# A nanobody against an AsnC/Lrp family protein

The target was an AsnC/Lrp ligand binding domain-containing transcription regulator from Actinomycetes.

Target sequence: MITAIVMIHAEAARIPETAQALADLEGVAEVYSCAGDVDLIAVVRVRDHEQIAEVVTQRINKTAGVLRTDTHIAFKSYARADVEAGFSIGE

Starting nanobody, numbered sequentially along the chain: EVQLQESGGGLVQAGGSLRLSCAASGSIAGVDFVGWYRQAPGKQREVVAVIYGSGSTNYVDSVKGRFTISRDNAKNTVYLQMNSLKPEDTAVYYCNVFNSNGGPYSEWGKGTLVTVSS

Backbone model:
């Protein structure tokens, strides 16, 4: 399982609608509304790397209210020692 | 559409070094990131290192301190300097670009084979 963090700038007037539409997309696990430079953060979880591009370019970017995105690959998750890491590449 | 070409692979003894190159047919200056990936026989392709548009880098733990990703914007080329190579690093290495905003992007190329002998 591969995780990407997608930072999203969105139309201010439609942020709640845009966030819900994003959360409903296949491949999008979570969406957070934020204060600051970015409006929304989407967590993408897929099985292979090619699916990240599909989710972002064919689903997220085509959602009404999304203005632009910036995508980061998650290399390692950190959790309490008794929690299994879900997407650490080295494990 | 941007094409990427990997080169620089070869056969090297454990402890040796190689420098991989990823030459782009067009500008990669505005992309979200460029990454080096590897696929060992019978394994899934995995990310090894990325360089973001900001110049920030990130690495998988197994290569930290040994591999360095860098970019030369004047040449539209991304490099992977691989030092202290181990047999576990044996794989076909690929580069790819990710651009969520519709600029240049790449399909997977043929890759470049790195074989590390003990």
């Amino acid at each position: 399982m591969i995780t990407a963090i997608v930072m999203i700038h969105a139309e201010a007037a439609r942020i709640p609608e845009t966030a819900q539409a994003l959360a409903d997309l296949e491949g999008v696990a979570e969406v957070y509304s934020c204060a600051g430079d970015v409006d929304l953060i989407a967590v993408v979880r897929v099985r292979d790397h090619e699916q990240i591009a599909e989710v972002v370019t064919q689903r997220i970017n085509k959602t009404a209210g999304v203005l632009r995105t910036d995508t980061h690959i998650a290399f390692k998750s950190y959790a309490r020692a008794d929690v299994e890491a879900g997407f650490s590449i080295g494990e | 559409e941007v094409q990427l070409q990997e080169s620089g692979g070869g056969l090297v003894q454990a402890g040796g070094s190689l420098r991989l190159s990823c030459a782009a047919s067009g500008s990669i200056a505005g992309v979200d990131f460029v990454g080096w990936y590897r696929q060992a026989p019978g394994k899934q392709r995995e990310v090894v290192a990325v360089i973001y548009g900001s110049g920030s880098t990130n690495y998988v733990d197994s290569v930290k301190g040994r591999f360095t990703i860098s970019r030369d914007n004047a040449k539209n080329t991304v490099y992977l300097q691989m030092n202290s190579l181990k047999p576990e690093d044996t794989a076909v290495y690929y580069c790819n670009v990710f651009n969520s905003n519709g600029g240049p992007y790449s399909e997977w190329g043929k890759g470049t084979l790195v074989t590390v002998s003990s």

All structures and binding outcomes described here were predicted by computation, and none was measured.

## The CDR2 and CDR3 loops

Trial 1 made Y59E in the binder's CDR2 and N101T in its CDR3. The starting design had no reliable placement on the target, so neither old residue had assignable contacts. The pair was predicted to be neutral, and the placement stayed uncertain.

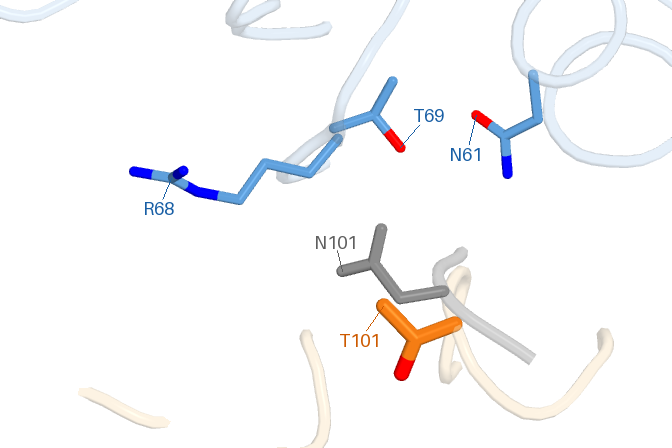
N101T near target N61, R68 and T69, with the old side chain gray, the new one orange and target residues blue. Here and below, any dashes link polar atoms that lie close in one sampled model; the text follows the consensus of the predictions, so the two can differ.

Trial 2 applied V50I/Y52V to CDR2 of the same design. The variant scored below the start, and without a trustworthy pose for either, contacts could not explain why.

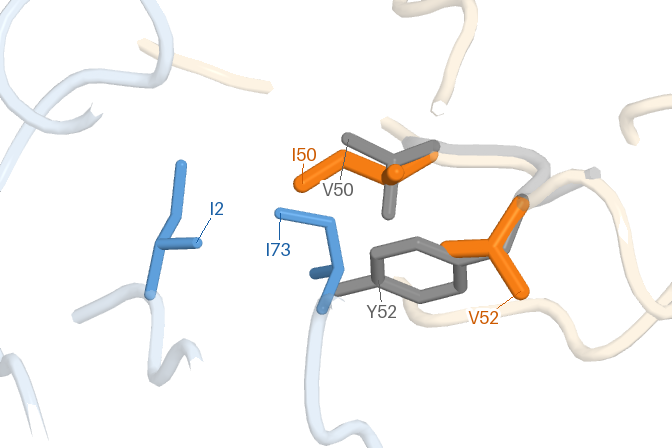
V50I/Y52V near target I2 and I73, with the old binder laid onto the new pose.

Trial 3 combined Y59F/S100D/N101L, again at positions with no known partners. The modelled interaction was essentially unchanged and its geometry unresolved, so the start remained the running best.

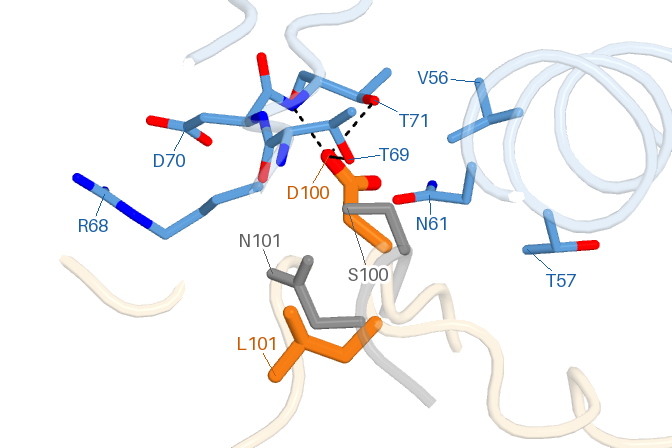
S100D/N101L near target N61 and R68 to T71.

Trial 4 introduced Y52H/Y59F/G103N into the start. This variant was predicted to bind more tightly and became the running best. A defined pose emerged, in which binder H52 hydrogen-bonded to D70 and H72 on a target strand and packed against H72. Binder F59 only grazed target F75, and N103 had no lasting partner. The compact imidazole, able to donate and accept hydrogen bonds, was the likeliest contributor, although it was not tested alone.

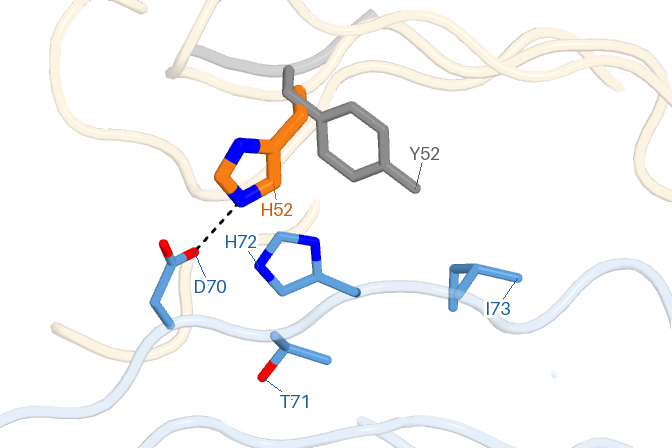
Y52H beside target D70 to I73.

Trial 5 made H52L/N58K, replacing that histidine and an asparagine that lay against target F75. The modelled interaction became much weaker, and the pose was no longer dependable. Leucine cannot form the histidine's side-chain hydrogen bonds, though the new lysine may also have contributed.

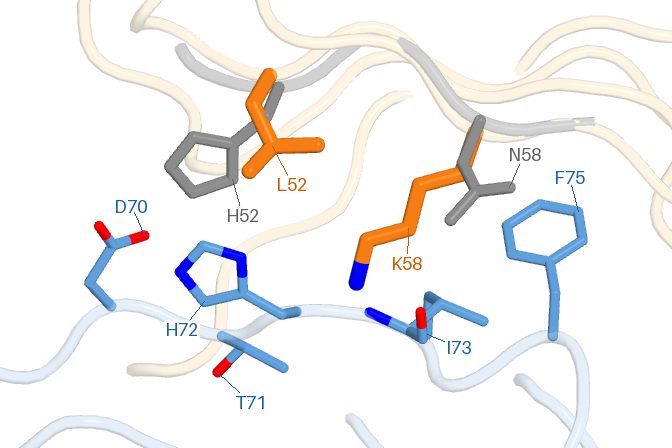
H52L/N58K laid onto the earlier pose, near target D70, H72 and F75.

Trial 6 tested N58D/S100E/N101V. Besides the contact of N58 with target F75, binder S100 had hydrogen-bonded to target T69 and, through its backbone, to target N61, while N101 had brushed target R68 and T69. The set was predicted to be strongly deleterious and gave no credible pose. Two added carboxylates, one replacing a small hydrogen-bonding serine, may have been hard to accommodate.

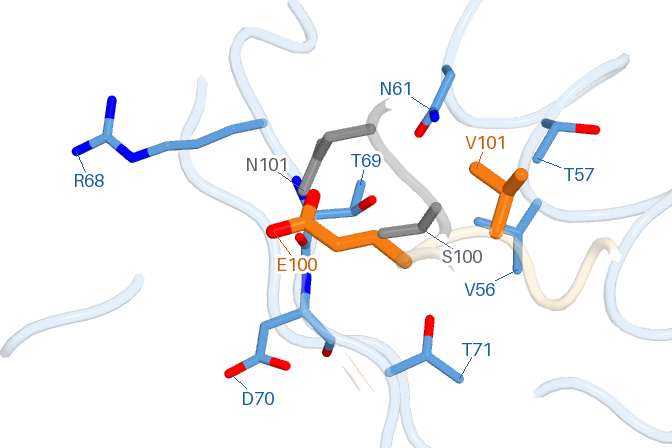
S100E/N101V laid onto the earlier pose, near target N61, R68 and T69.

## CDR3 and the target helix

Trial 7 made F59M/F98L. Binder F59 had only skimmed target F75, whereas F98 had packed against target I52, A53, V56 and T71. The pair was predicted to strengthen binding and was carried forward. L98 kept all those partners except I52, M59 stayed peripheral, and binder D32 gained packing against target T71. These small shifts did not clearly explain the gain.

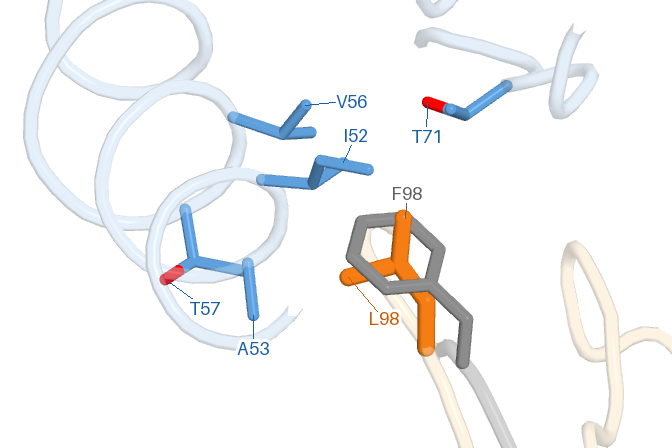
F98L among target I52, A53, V56, T57 and T71.

Trial 8 brought L98F/N99R/P104N, exchanging that leucine and two residues without persistent target contacts. The variant scored far above the running best and took its place. The restored F98 packed against target A53, V56, T57 and T71, N104 also met T57, and R99 found no steady partner. Fuller coverage of the helix may have helped. Since phenylalanine had occupied position 98 before, the advance probably depended on its new surroundings, perhaps a reshaped CDR3.

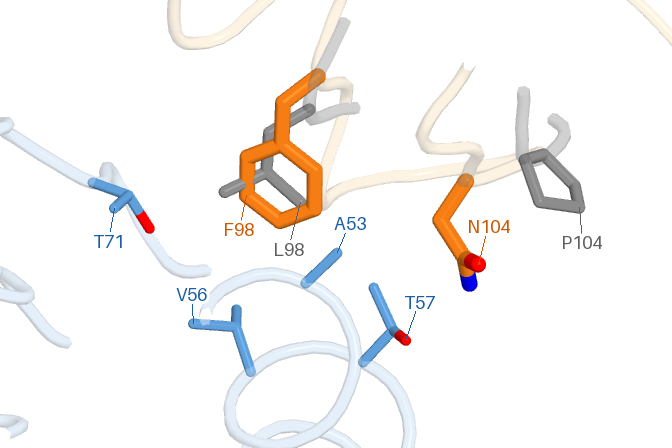
L98F/P104N beside target A53, V56, T57 and T71.

## Along the target strand

Trial 9 made D32M/S100G/N101D. Binder D32 had packed against target T71 and hydrogen-bonded to its side chain and backbone, despite lying near the like-charged D70. S100 had bonded to target N61 and T69, and N101 had rested on target R68 while bonding to the T69 backbone. Predicted binding was far weaker, with no well-defined pose. Removing several polar links to the strand plausibly outweighed any relief of charge repulsion.

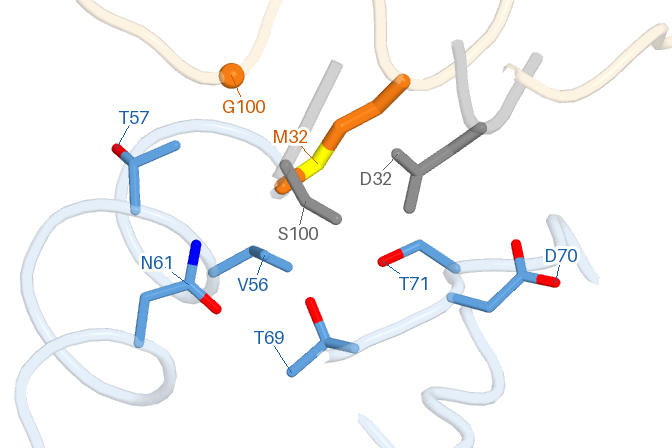
D32M/S100G near target N61, T69, D70 and T71.

Trial 10 tested V50I/F98M/S100T. Binder V50 had packed against target I73 and F75, F98 had covered the helix, and S100 had held target N61 and T69. The replacements were predicted to weaken binding greatly, and the placement became uncertain. Each kept the broad chemistry of its position, which suggested that shape mattered at one or more of them.

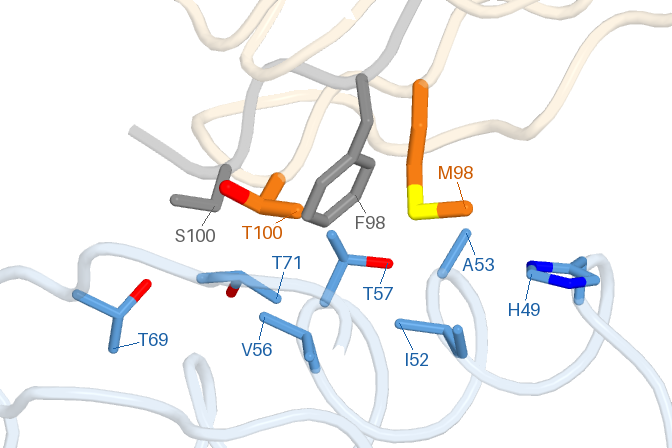
F98M/S100T near target A53, V56, T57, T69 and T71.

Trial 11 made H52Y/M59Y. Binder H52 had bonded to target D70 and packed against H72, while M59 had scarcely reached target F75. The variant scored far below the running best. Y52 still met H72 but bonded to the target I73 backbone instead of D70, Y59 remained marginal, and binder V50 lost its contact with I73. The larger ring at 52 may have disturbed the fit along the strand.

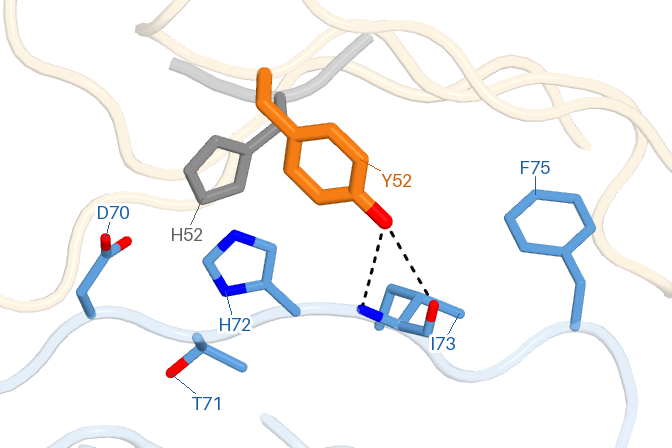
H52Y beside target D70, H72, I73 and F75.

## CDR1 and its neighbors

Trial 12 combined D32N/F33W/M59Y. Binder D32 had bonded to target T71, F33 had lain across T71 and I73, and M59 had grazed F75. The modelled interaction weakened sharply, leaving no reliable pose. Tryptophan may have been too bulky, but M59Y had also appeared in the previous large loss, so the cause stayed open.

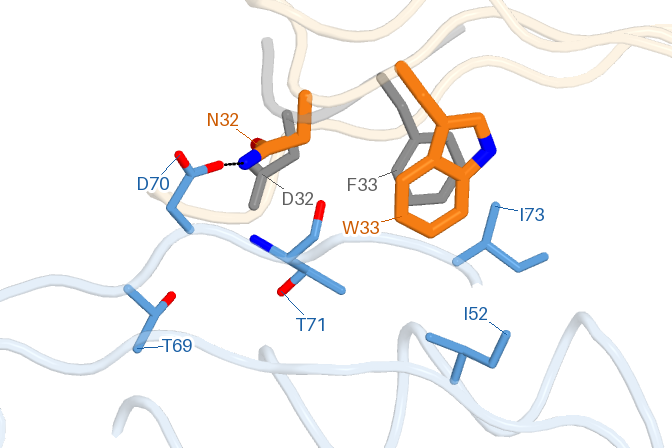
D32N/F33W near target D70, T71 and I73.

Trial 13 made D32G/N58F/N104D, at residues that had contacted target T71, F75 and T57, respectively. The variant was predicted to bind much more weakly, and it adopted a different pose. G32 only brushed target I73, and F58 lay against target H49. D104 bonded to target T69 and T71, close to the negative charge of D70. These new hydrogen bonds apparently did not compensate for the arrangement that was lost.

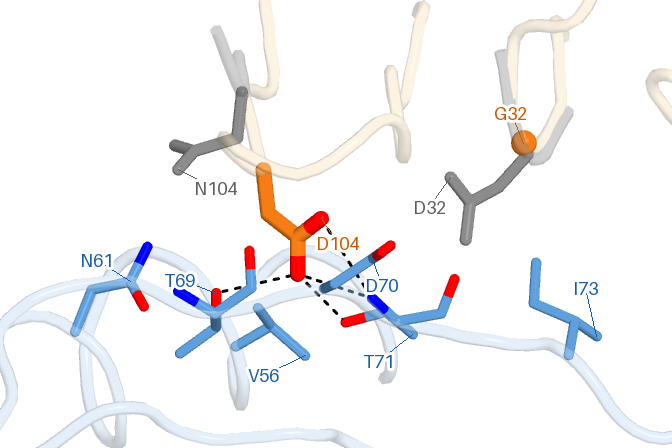
D32G/N104D near target T69, D70, T71 and I73, with the old binder laid onto the new pose.

Trial 14 introduced D32T/F33Y/F98R. All three old residues had touched target T71, with F33 also on I73 and F98 on the helix. The combination was predicted to be highly deleterious, and no convincing pose remained. Placing charged arginine against nonpolar target A53 and V56 was one likely cost.

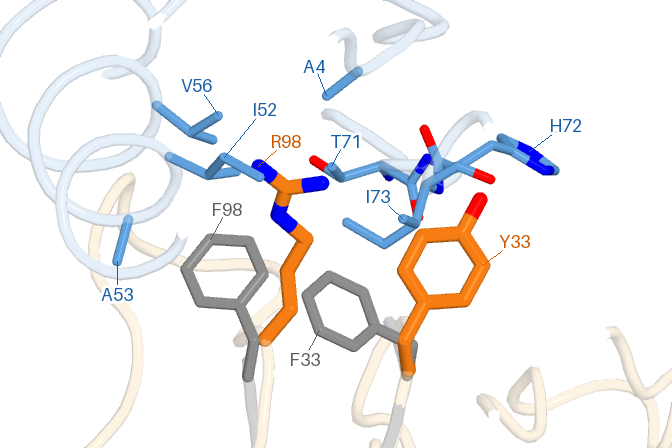
F33Y/F98R laid onto the earlier pose, near target A53, V56, T71 and I73.

## Across helix and strand

Trial 15 made F33H/N104V/S106F. Binder F33 had packed against target T71 and I73, N104 had met T57, and S106 had lightly touched A53. The modelled interaction got weaker. H33 kept only I73, V104 retained T57, F106 packed against target E50 and A53, and binder W108 gained a hydrogen bond to E50. However, binder V47, V50 and V60 lost contact with target H49, I73 and F75, respectively. Gains on the helix seemed to come at the expense of nonpolar packing elsewhere.

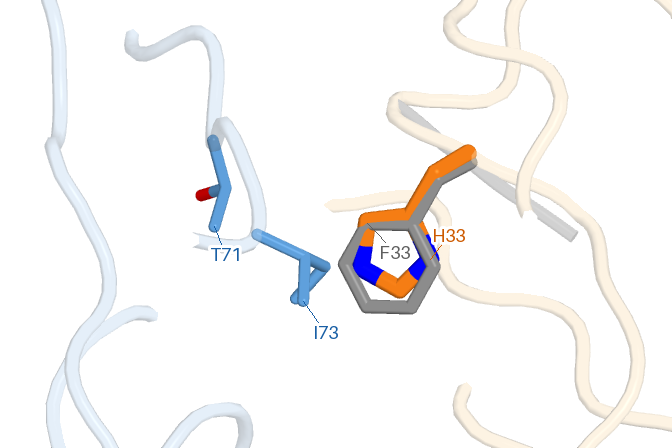
F33H beside target T71 and I73.

Trial 16 tested H52Y/N104P, where the histidine had engaged target D70 and H72 and the asparagine target T57. The pair was predicted to weaken binding. P104 still touched T57, while Y52 stayed on H72 and again traded the D70 bond for one to the target I73 backbone. This repeated pattern pointed to a preference for histidine, without isolating it.

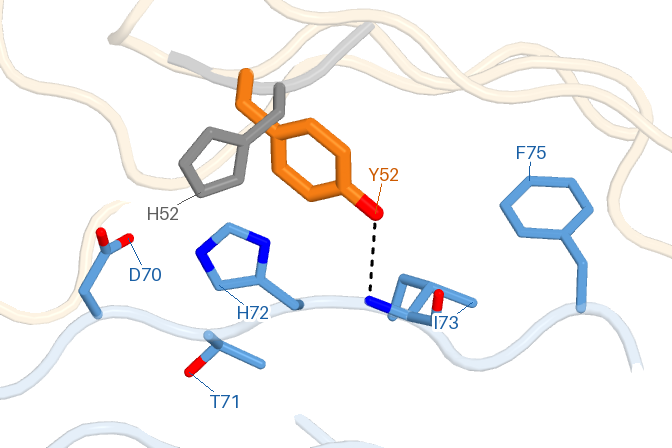
H52Y near target D70, H72 and I73.

## The whole interface

The best design overall came from trial 8. It carried Y52H/Y59M/N99R/G103N/P104N, had a confidently modelled interface, and was predicted to bind far more tightly than the start.

Final sequence: EVQLQESGGGLVQAGGSLRLSCAASGSIAGVDFVGWYRQAPGKQREVVAVIHGSGSTNMVDSVKGRFTISRDNAKNTVYLQMNSLKPEDTAVYYCNVFRSNGNNYSEWGKGTLVTVSS

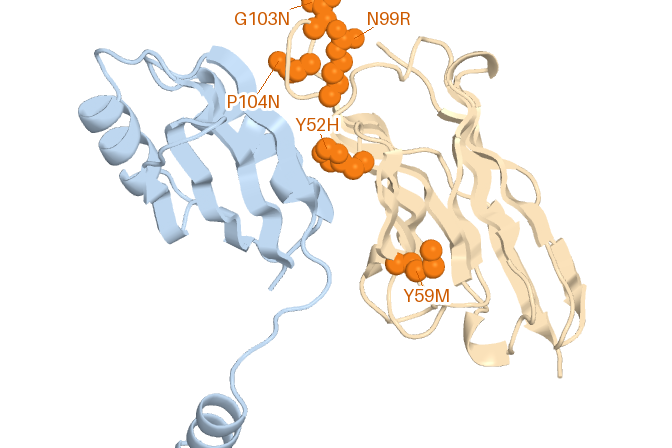
The final complex, with the target pale blue, the binder pale orange and side chains that differ from the start as orange spheres.

Along the target strand from R68 to H72, the predictions favored compact hydrogen-bonding binder residues: H52 for target D70 and H72, D32 for T71, and S100 and N101 for T69. Beside these they favored nonpolar packing, with binder F98 on the helix around A53 and V56, F33 on target T71 and I73, and V50 on I73 and F75. Binder N58 and N104 added contacts with target F75 and T57. The unvaried framework packed against target H49 and F75 and supplied salt bridges from binder R45 to target E50 and from binder D61 to target K76.

Because replacements always came in groups, the cautions are inferences. Once the pose was established, the predictions disfavored sets that replaced binder D32, F33, H52, N58 or S100, or that put methionine or arginine at 98, where leucine had been tolerated. They favored preserving the polar links to the strand together with the neighboring nonpolar contacts, even over variants that offered new contacts elsewhere.